# Antibody variants against a bacterial DUF4325 domain-containing protein

Target sequence: MRYNMIYNLAKEFTPTPFGRYISDGPKSAEKFRSILIPLLNECHKKNETLTIDLDDVPIGIGSSFLEETFGGVIREKEFNEHQLSEILIIKSNEDKSYIDEIREYIREAQKVINQ

Starting antibody Fv, with heavy (HC) and light (LC) chains each numbered sequentially: VH: QVQLVQSGAEVKKPGASVKVSCKASGYTSTNVLIHWVRQAPGQGLEWMGWILLGKNKANYAQKVQGRVTMTADTSTSTAYMDLRSLRSDDTAVYYCAREDQGSIVDVWGQGTTVTVSS VL: DIVMTQTPLSLSVTPGQPASISCKSSQSPLLSNGNADKYWYLQKPGQPPQLLIYEVSNRFSGVPDRFSGSGSGTDFTLKISRVEAEDVGIYYCMQERAGRLTFGQGTKVEIK

This is the structural model for those sequences.
Amino acid sequence: MRYNMIYNLAKEFTPTPFGRYISDGPKSAEKFRSILIPLLNECHKKNETLTIDLDDVPIGIGSSFLEETFGGVIREKEFNEHQLSEILIIKSNEDKSYIDEIREYIREAQKVINQ
Amino acid sequence: QVQLVQSGAEVKKPGASVKVSCKASGYTSTNVLIHWVRQAPGQGLEWMGWILLGKNKANYAQKVQGRVTMTADTSTSTAYMDLRSLRSDDTAVYYCAREDQGSIVDVWGQGTTVTVSS
Amino acid sequence: DIVMTQTPLSLSVTPGQPASISCKSSQSPLLSNGNADKYWYLQKPGQPPQLLIYEVSNRFSGVPDRFSGSGSGTDFTLKISRVEAEDVGIYYCMQERAGRLTFGQGTKVEIK
């Protein structure tokens, strides 16, 4: 049985995520990615999975934040789409559309890298 | 410029409740956290929780969980902190402080003194 | 629970001399790695706290450049290069994480 690490965005990063880059503020996707990539690396090394729980964000989560977070992992070339599919689990019971959005952002970022 | 103006001093007996208000001016968004922080005489700062303006959603520190209710009135840009079952060790200055969406904790209210005496 | 430990708890400083205040978070480096929402506040006598430093080292608007912040991991420091009479008060470090605020005990700074 693989161990699964759970990271709740609202409880462990911020209830008010906003923006793409550090220049947008301290709650931006780039800032969150600086936490996310080390967690993914640890889970990869240990053959574990990582659940990112997106529930309990009262204002919702913007498309720009989600795209820069997860597409950005691919663009930084730390992981490819196949590796993420084996490690990363998105929990989003309040808005299941985030799961589909993130999957598409990862796919599109991978297409760009394959050029 | 954003300012936070709080309600006036209160004197209460043990077992009573107090409701402190914090009115914000200069807001451009409803995605603002209002933090509540208290300071007992001669003591440090103690975080009590936050309320998200516009969504009436709050998060409380464990120490005050069950005794505090934080609410907001979006039409007046006012946050409220209601502390119940008061004890003498709730005597403190109560501050509100602002955290704008994706930003920092930068603006503080002037403080509201609450005295609980038997 | 996160504990923020300040040292020293009290400073008596000759005007024009430097001062340094340290703050240590009990939170592990893995949980605090790069999410550096670390603040310094000054509470002057009879006033609410006022922001000096955010994100470890960024001076807030209007804060004199004699104030500087530094640090990494769980350790961060406030330095005042030349203490002035207006700098008297209690200095608090604070860590913000996921909307939750944790304060140090405070460091009282006085003029000799």
């Amino acid at each position: 049985m693989r161990y699964n690490m759970i990271y709740n965005l609202a409880k462990e990063f911020t209830p008010t995520p906003f923006g793409r880059y550090i220049s947008d503020g301290p709650k931006s996707a780039e800032k969150f990615r600086s936490i996310l990539i080390p967690l993914l690396n640890e889970c990869h090394k240990k053959n574990e999975t990582l659940t990112i729980d997106l529930d309990d964000v009262p204002i919702g989560i913007g498309s720009s934040f989600l795209e820069e977070t997860f597409g950005g992992v691919i663009r930084e070339k730390e992981f490819n789409e196949h590796q993420l599919s084996e490690i990363l689990i998105i929990k989003s019971n309040e808005d299941k559309s985030y799961i589909d959005e993130i999957r598409e952002y990862i796919r599109e970022a991978q297409k760009v890298i394959n050029q | 410029q954003v300012q936070l103006v709080q309600s006036g001093a209160e004197v209460k007996k043990p077992g009573a409740s107090v409701k402190v208000s914090c009115k914000a001016s200069g807001y451009t968004s409803t995605n603002v956290l209002i933090h509540w922080v208290r300071q007992a005489p001669g003591q440090g700062l103690e975080w009590m929780g936050w309320i998200l303006l516009g969504k009436n959603k709050a998060n409380y520190a464990q120490k005050v969980q069950g005794r505090v209710t934080m609410t907001a009135d979006t039409s007046t840009s006012t946050a409220y902190m209601d502390l119940r079952s008061l004890r003498s060790d709730d005597t403190a200055v109560y501050y509100c402080a602002r955290e704008d969406q994706g930003s920092i904790v930068d603006v503080w209210g002037q403080g509201t003194t609450v005295t609980v005496s038997s | 629970d996160i504990v923020m430990t300040q040292t020293p708890l009290s400073l008596s400083v000759t005007p024009g001399q430097p001062a340094s205040i340290s703050c240590k978070s009990s939170q592990s480096p893995l949980l605090s790695n790069g999410n550096a929402d670390k603040y310094w506040y000054l509470q002057k006598p009879g006033q609410p706290p006022q922001l000096l430093i955010y994100e470890v080292s960024n001076r807030f608007s209007g804060v004199p450049d004699r104030f500087s912040g530094s640090g990494s991991g769980t350790d961060f420091t406030l330095k005042i290069s030349r203490v002035e009479a207006e700098d008297v008060g209690i200095y608090y470090c604070m860590q913000e994480r996921a909307g939750r605020l944790t304060f140090g005990q405070g460091t009282k700074v006085e003029i000799k």

Every structure and binding outcome here is a computed prediction, and nothing has been measured.

## The light-chain loops and CDR-H3

Q: Round 1 makes LC E96D + A98T in CDR-L3, shortening an acid and giving a small side chain a branch. The starting baseline has no reliable pose, so the old contacts are unknown. How does the pair rank?

A: It ranks worse and is dropped. The variant cannot be placed reliably either, so contacts offer no explanation.

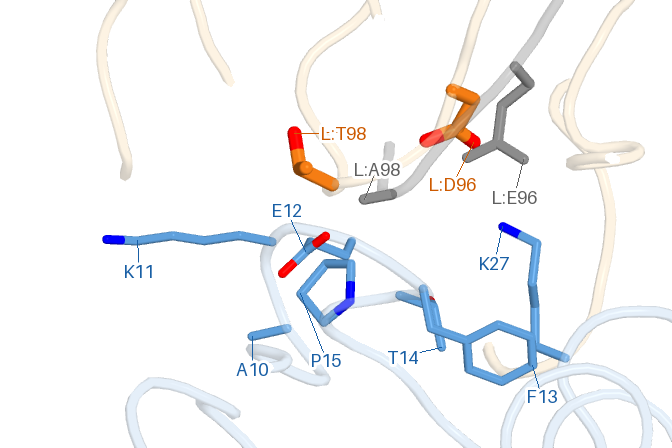
LC E96D + A98T near target Ala10 to Pro15 and Lys27, with old side chains gray, new ones orange and target residues blue. Dashes in these pictures mark polar contacts in a single prediction; the description keeps to bonds found in a majority of the models.

Q: Round 2 replaces glycines in CDR-H3 and CDR-L1 with HC G102Q + LC G34P. Neither glycine has known contacts. What follows?

A: The pair underperforms in silico and is discarded. The pose stays uncertain. Both edits restrict backbone freedom, but neither can be singled out.

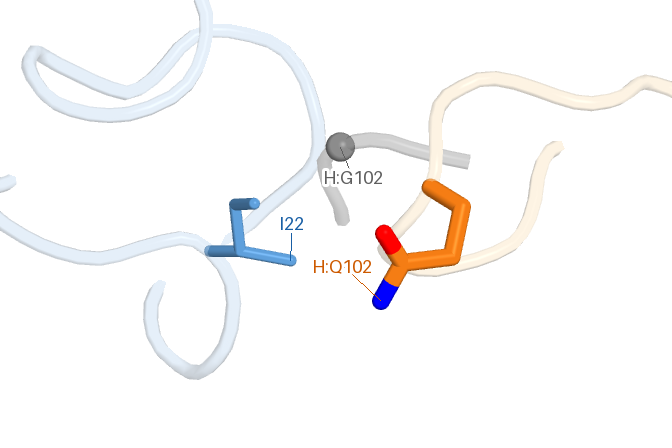
HC G102Q near target Ile22, with the old binder laid onto the new pose.

Q: Round 3, LC N33F, trades a polar CDR-L1 amide, also without known contacts, for an aromatic ring. How does it compare?

A: It ranks better and becomes the baseline. The complex now has a credible pose, with LC Phe33 grazing Ile35 on a target helix. A nonpolar ring plausibly suits that surface, though so light a contact may not explain the whole gain.

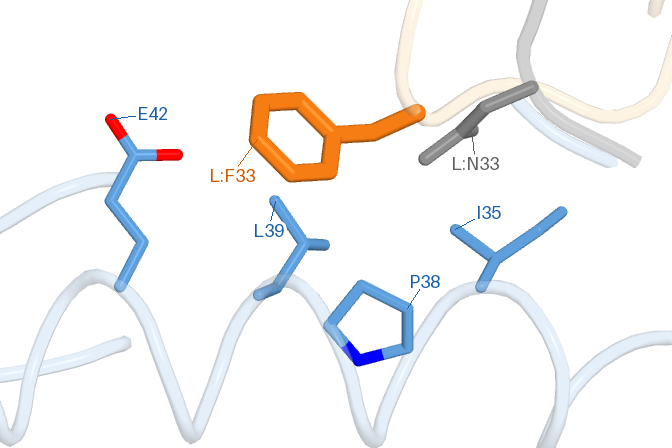
LC N33F near target Ile35, Pro38, Leu39 and Glu42, with the old binder laid onto the new pose.

## Around target Pro26 and Lys27

Q: Round 4 makes HC S103G + LC E96D. HC Ser103 in CDR-H3 brushes target Pro26 and Lys27, while LC Glu96 forms a salt bridge with that lysine. What does trimming both do?

A: The variant is predicted to bind more tightly, and both edits join the baseline. HC Gly103 keeps the same faint contacts, and LC Asp96 has no consistent partner. HC Ile104 and LC Asp37 now rest against target Pro26, while HC Lys57 and Gln101 loosen from target Pro58 and Ile59, respectively. Glycine may let the loop settle around Pro26, but its effect is not isolated.

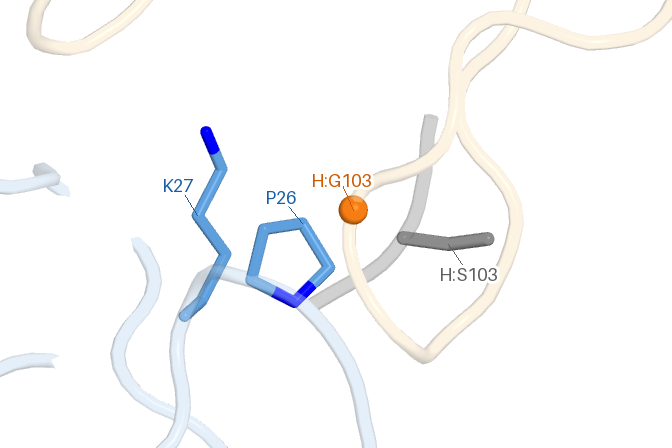
HC S103G beside target Pro26 and Lys27.

Q: Round 5 tries HC G103D + LC E55D. The glycine skims target Pro26 and Lys27, and LC Glu55 in CDR-L2 lies against Pro26. How do the aspartates fare?

A: They rank far worse, so the baseline stands. LC Asp55 trades its Pro26 contact for a salt bridge to target Lys31, while HC Asp103 still only skims its neighbors. LC Asp37 and Ala98 lose their packing on target Pro26 and Phe13, although HC Lys57 and Gln101 regain target Pro58 and Ile59. The new bridge apparently cannot offset a poorer light-chain fit.

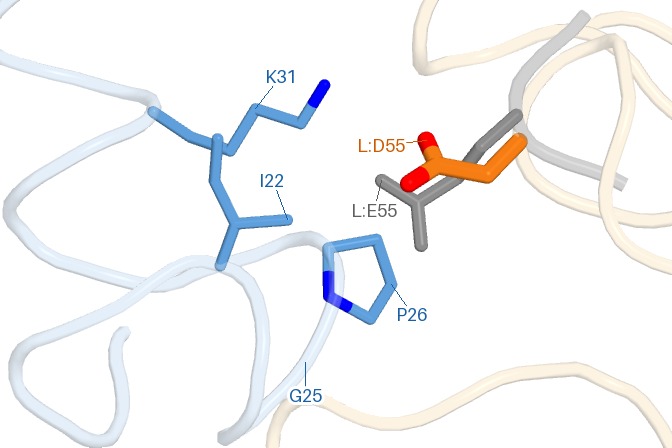
LC E55D with target Ile22, Gly25, Pro26 and Lys31.

## Target Lys11 to Thr16 and neighboring loops

Q: Round 6 is LC A98P. This CDR-L3 alanine nestles against target Lys11, Glu12 and Phe13, and its backbone hydrogen-bonds to that of Phe13. What does proline do here?

A: It is expected to make a far weaker binder and is rejected. No dependable pose remains. Proline restricts the backbone and lacks an amide hydrogen, either of which could upset the pairing.

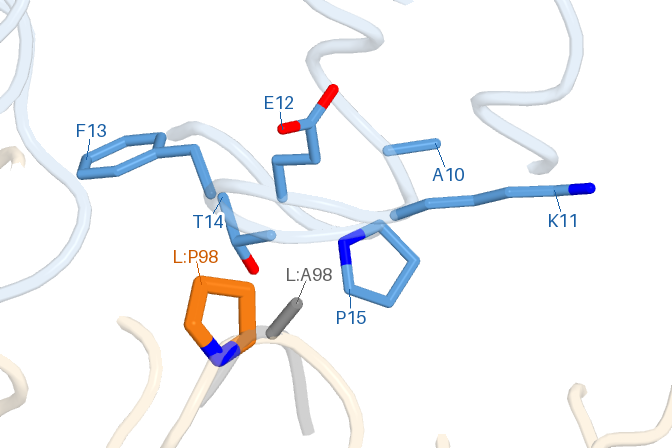
LC A98P alongside target Ala10 to Pro15.

Q: In round 7, HC N31L places leucine in CDR-H1, where asparagine contacts target Ile59. How does it rank?

A: Far worse, so asparagine stays. The pose becomes uncertain, leaving the cause unclear. A hydrophobic neighbor is evidently no guarantee that leucine will suit.

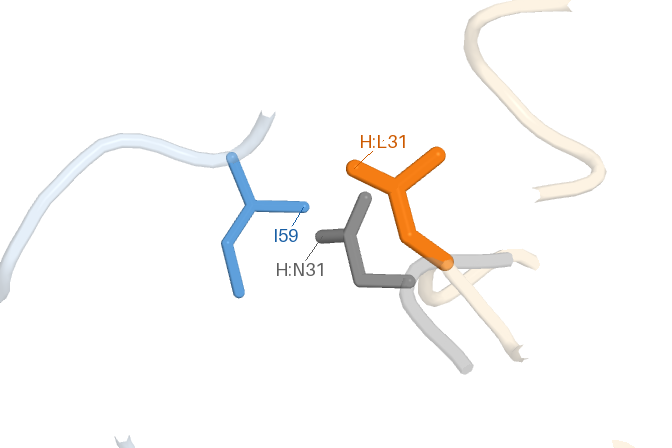
HC N31L next to target Ile59.

Q: Round 8, HC W50Y, changes the CDR-H2 ring that sits against target Pro15. What is the result?

A: Tyrosine is far inferior by the score and is not kept. The model cannot place this variant with confidence. Proline packs well on aromatic faces, and tryptophan's broader face may matter here.

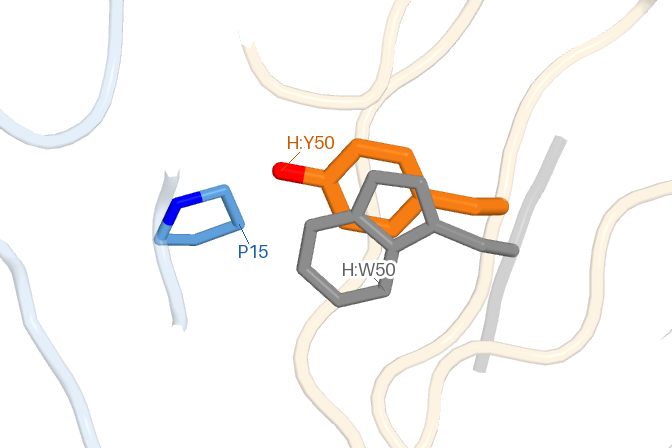
HC W50Y beside target Pro15.

Q: Round 9, HC E99Q, neutralizes a CDR-H3 acid in light contact with target Thr16 and Lys27. What happens?

A: It ranks about the same, and the baseline keeps glutamate. HC Gln99 brushes only Lys27, which gains a salt bridge to LC Asp37. That acid may compensate for the missing charge.

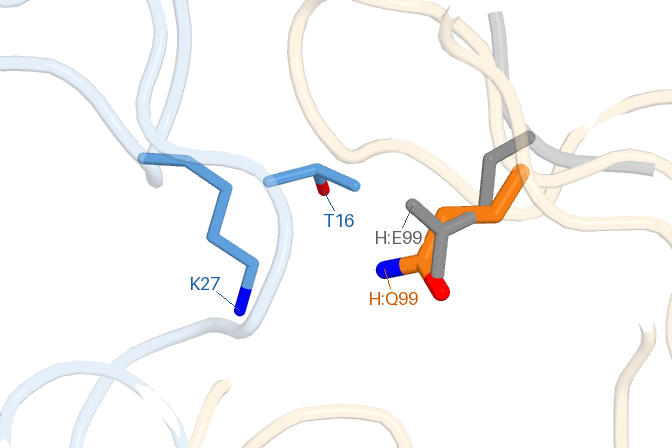
HC E99Q with target Thr16 and Lys27.

Q: Round 10 makes HC L33V + K57F. HC Leu33 in CDR-H1 presses on target Thr16, and HC Lys57 in CDR-H2 just reaches target Pro58. How does the pair perform?

A: It underperforms badly in silico and is dropped. There is no trustworthy pose. Valine may fall short of Thr16, or phenylalanine may fit poorly, but the edits cannot be separated.

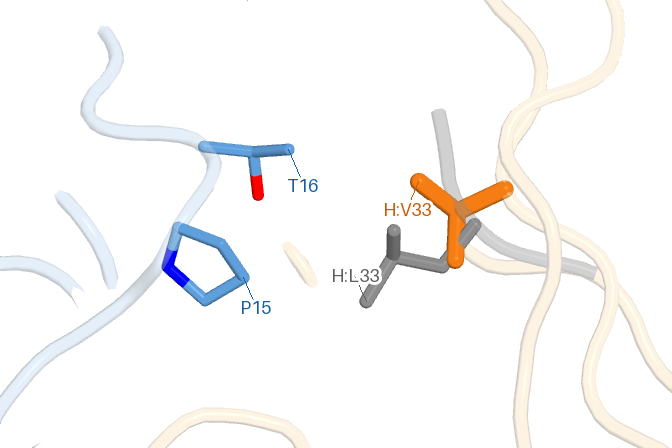
HC L33V near target Pro15 and Thr16, with the variant laid onto the earlier design's pose.

Q: Round 11, LC G99R, adds a long, charged side chain where CDR-L3 grazes target Pro15. What is predicted?

A: Much weaker binding is predicted, so glycine remains. The placement turns unreliable, perhaps because arginine lacks room or distorts the backbone next to LC Ala98.

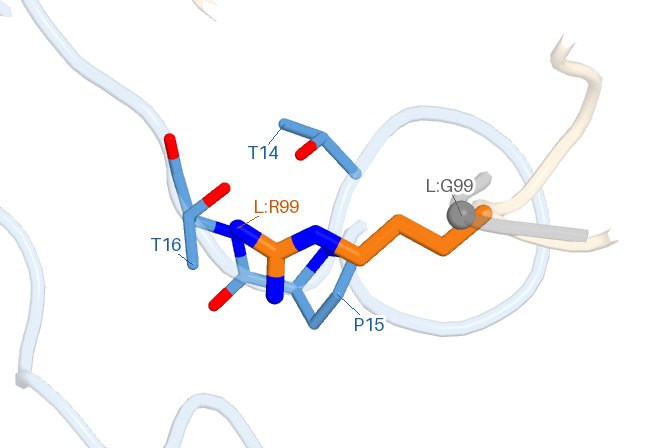
LC G99R near target Thr14, Pro15 and Thr16, with the variant laid onto the earlier design's pose.

## Around target Phe13, Phe18 and Pro58

Q: Round 12 is HC G102M. This CDR-H3 glycine lightly touches target Phe18 and the stretch from Asp24 to Lys27. How does a flexible nonpolar side chain fare?

A: It ranks far worse and is discarded. No clear pose emerges. The loop may need glycine's small size or flexibility to lie so near the target.

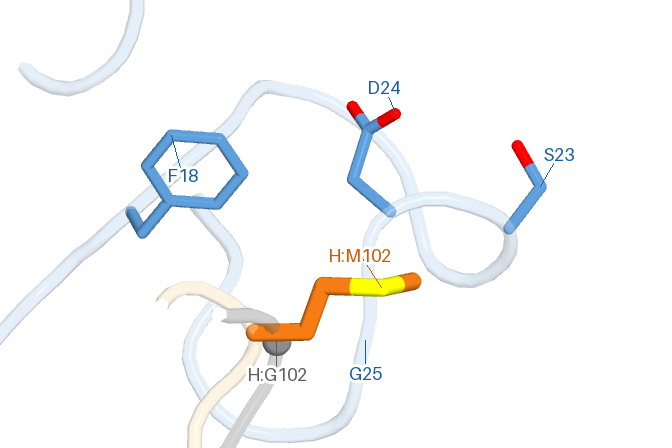
HC G102M with target Phe18, Ser23, Asp24 and Gly25.

Q: Round 13, LC A98H, replaces the alanine that meets target Lys11 to Phe13 and pairs with the Phe13 backbone. How does histidine compare?

A: It is expected to be a much weaker binder, and alanine stays. As with proline, the pose is uncertain. Histidine retains its amide hydrogen, so limited space is a plausible explanation for both edits.

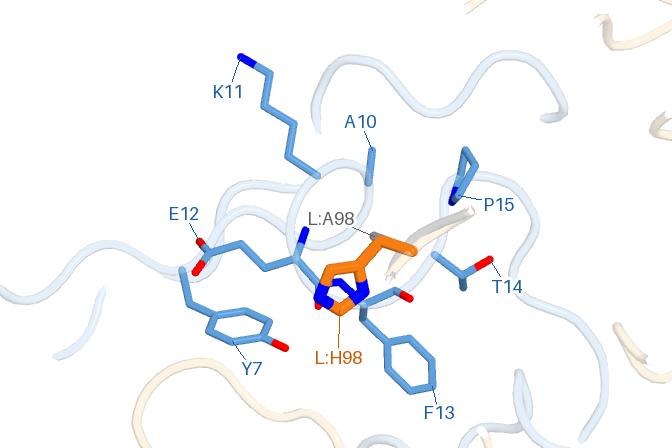
LC A98H near target Tyr7 and Ala10 to Pro15, with the variant laid onto the earlier design's pose.

Q: Round 14, HC L52F, enlarges the CDR-H2 side chain resting on target Pro58 and Ile59. What is the effect?

A: The variant is far inferior by the score and is set aside. HC Phe52 keeps both partners, and packing appears between HC Lys57 and target Pro58 and between LC Asn35 and target Phe13. However, HC Ile104 loses target Pro26, suggesting that the ring shifts how the antibody sits.

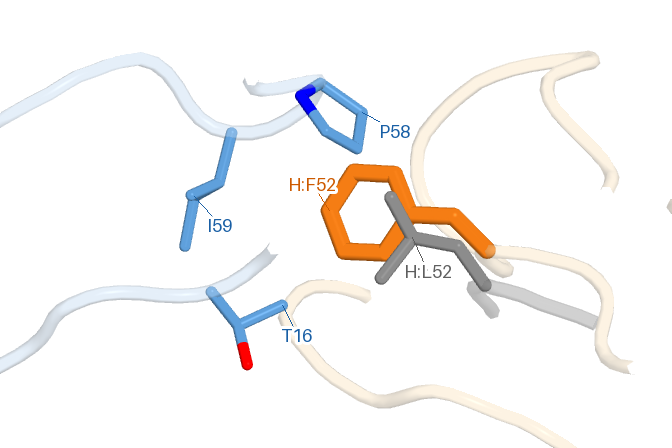
HC L52F with target Thr16, Pro58 and Ile59.

Q: Round 15, LC N35Y, enlarges the CDR-L1 side chain resting on target Ile35. How does it perform?

A: It outperforms the baseline in silico and replaces it. LC Tyr35 keeps Ile35 and also reaches target Phe13 and Lys31, while HC Lys57 settles against target Pro58. The ring probably covers nonpolar surface, including the lysine's carbon chain, that asparagine is too small to span.

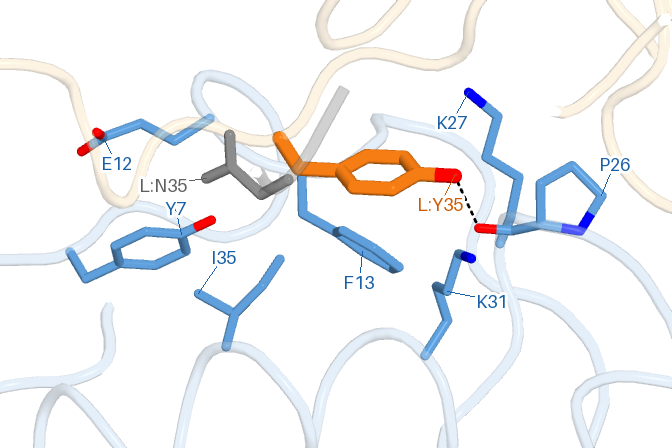
LC N35Y among target Tyr7, Glu12, Phe13, Pro26, Lys27, Lys31 and Ile35.

Q: Round 16, HC Q101W, puts tryptophan in CDR-H3 where glutamine lies against target Phe18. Where does it rank?

A: It ranks far worse, and glutamine is retained. HC Trp101 still contacts only Phe18, and HC Glu99 gains a salt bridge to target Lys27. These contacts do not explain the drop.

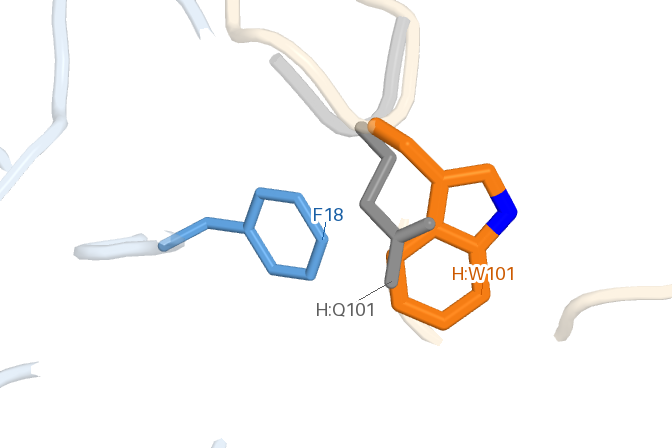
HC Q101W beside target Phe18.

Q: Round 17 makes HC K57V + G102F. The lysine lies against target Pro58, and the glycine skims target Phe18 and Asp24 to Lys27. What do these edits do?

A: The variant is predicted to bind more weakly and is not adopted. HC Val57 keeps Pro58, and HC Glu99 bridges to Lys27. HC Phe102 leans on Phe18 but leaves Asp24 to Lys27, while HC Gln101 loses Phe18. The ring may simply displace an existing contact, though valine could share the blame.

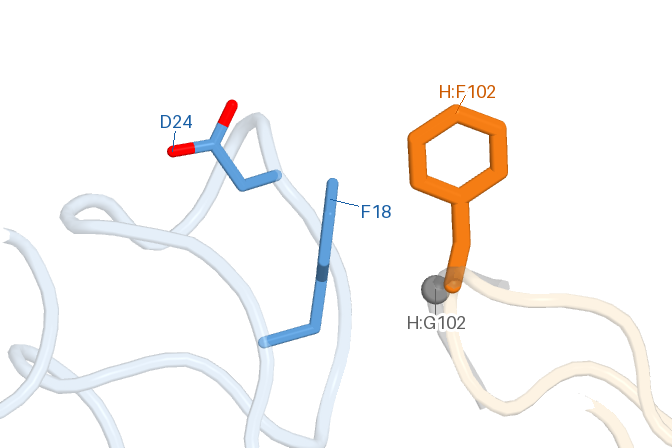
HC G102F with target Phe18 and Asp24.

## What the target wants

The best design comes from round 15, carries HC S103G and LC N33F + N35Y + E96D, and ranks far better than the start.

Its sequence: VH: QVQLVQSGAEVKKPGASVKVSCKASGYTSTNVLIHWVRQAPGQGLEWMGWILLGKNKANYAQKVQGRVTMTADTSTSTAYMDLRSLRSDDTAVYYCAREDQGGIVDVWGQGTTVTVSS VL: DIVMTQTPLSLSVTPGQPASISCKSSQSPLLSFGYADKYWYLQKPGQPPQLLIYEVSNRFSGVPDRFSGSGSGTDFTLKISRVEAEDVGIYYCMQDRAGRLTFGQGTKVEIK

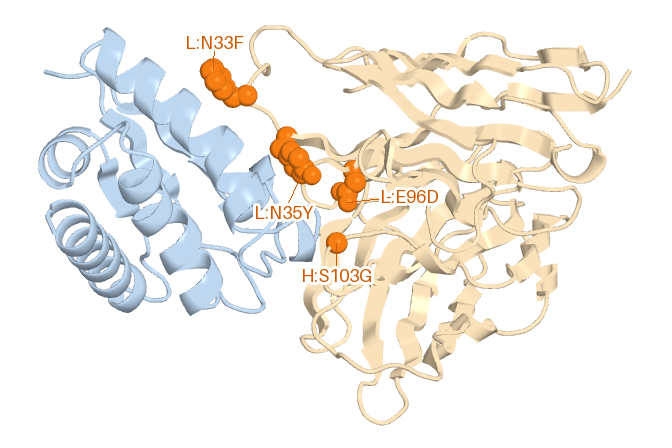
The whole final complex, with the target pale blue, the binder pale orange and side chains that differ from the start as orange spheres.

The predictions favor aromatic CDR-L1 residues against the target's helices. In the final model, LC Phe33 meets target Leu39, and LC Tyr35 spans target Phe13, Lys31 and Ile35. Each is supported by a single-edit variant. Acids complement the target's lysines, with LC Glu55 bridging to Lys31 and LC Asp96 now to Lys27, while HC Ile104, LC Asp37 and LC Glu55 surround target Pro26.

Along the target's other loops, the models prefer the broad ring of HC Trp50 on Pro15, aliphatic HC Leu52 on Pro58 and Ile59, and the amides of HC Asn31 and Gln101 on Ile59 and Phe18. HC Leu33 and Lys57 add packing on target Thr16 and Pro58.

The predictions also favor small residues where the loops approach closely: LC Ala98, LC Gly99, HC Gly102 and, less certainly, HC Gly103. They argue against adding bulk there, and against assuming that a larger hydrophobic group or an extra salt bridge will improve a design.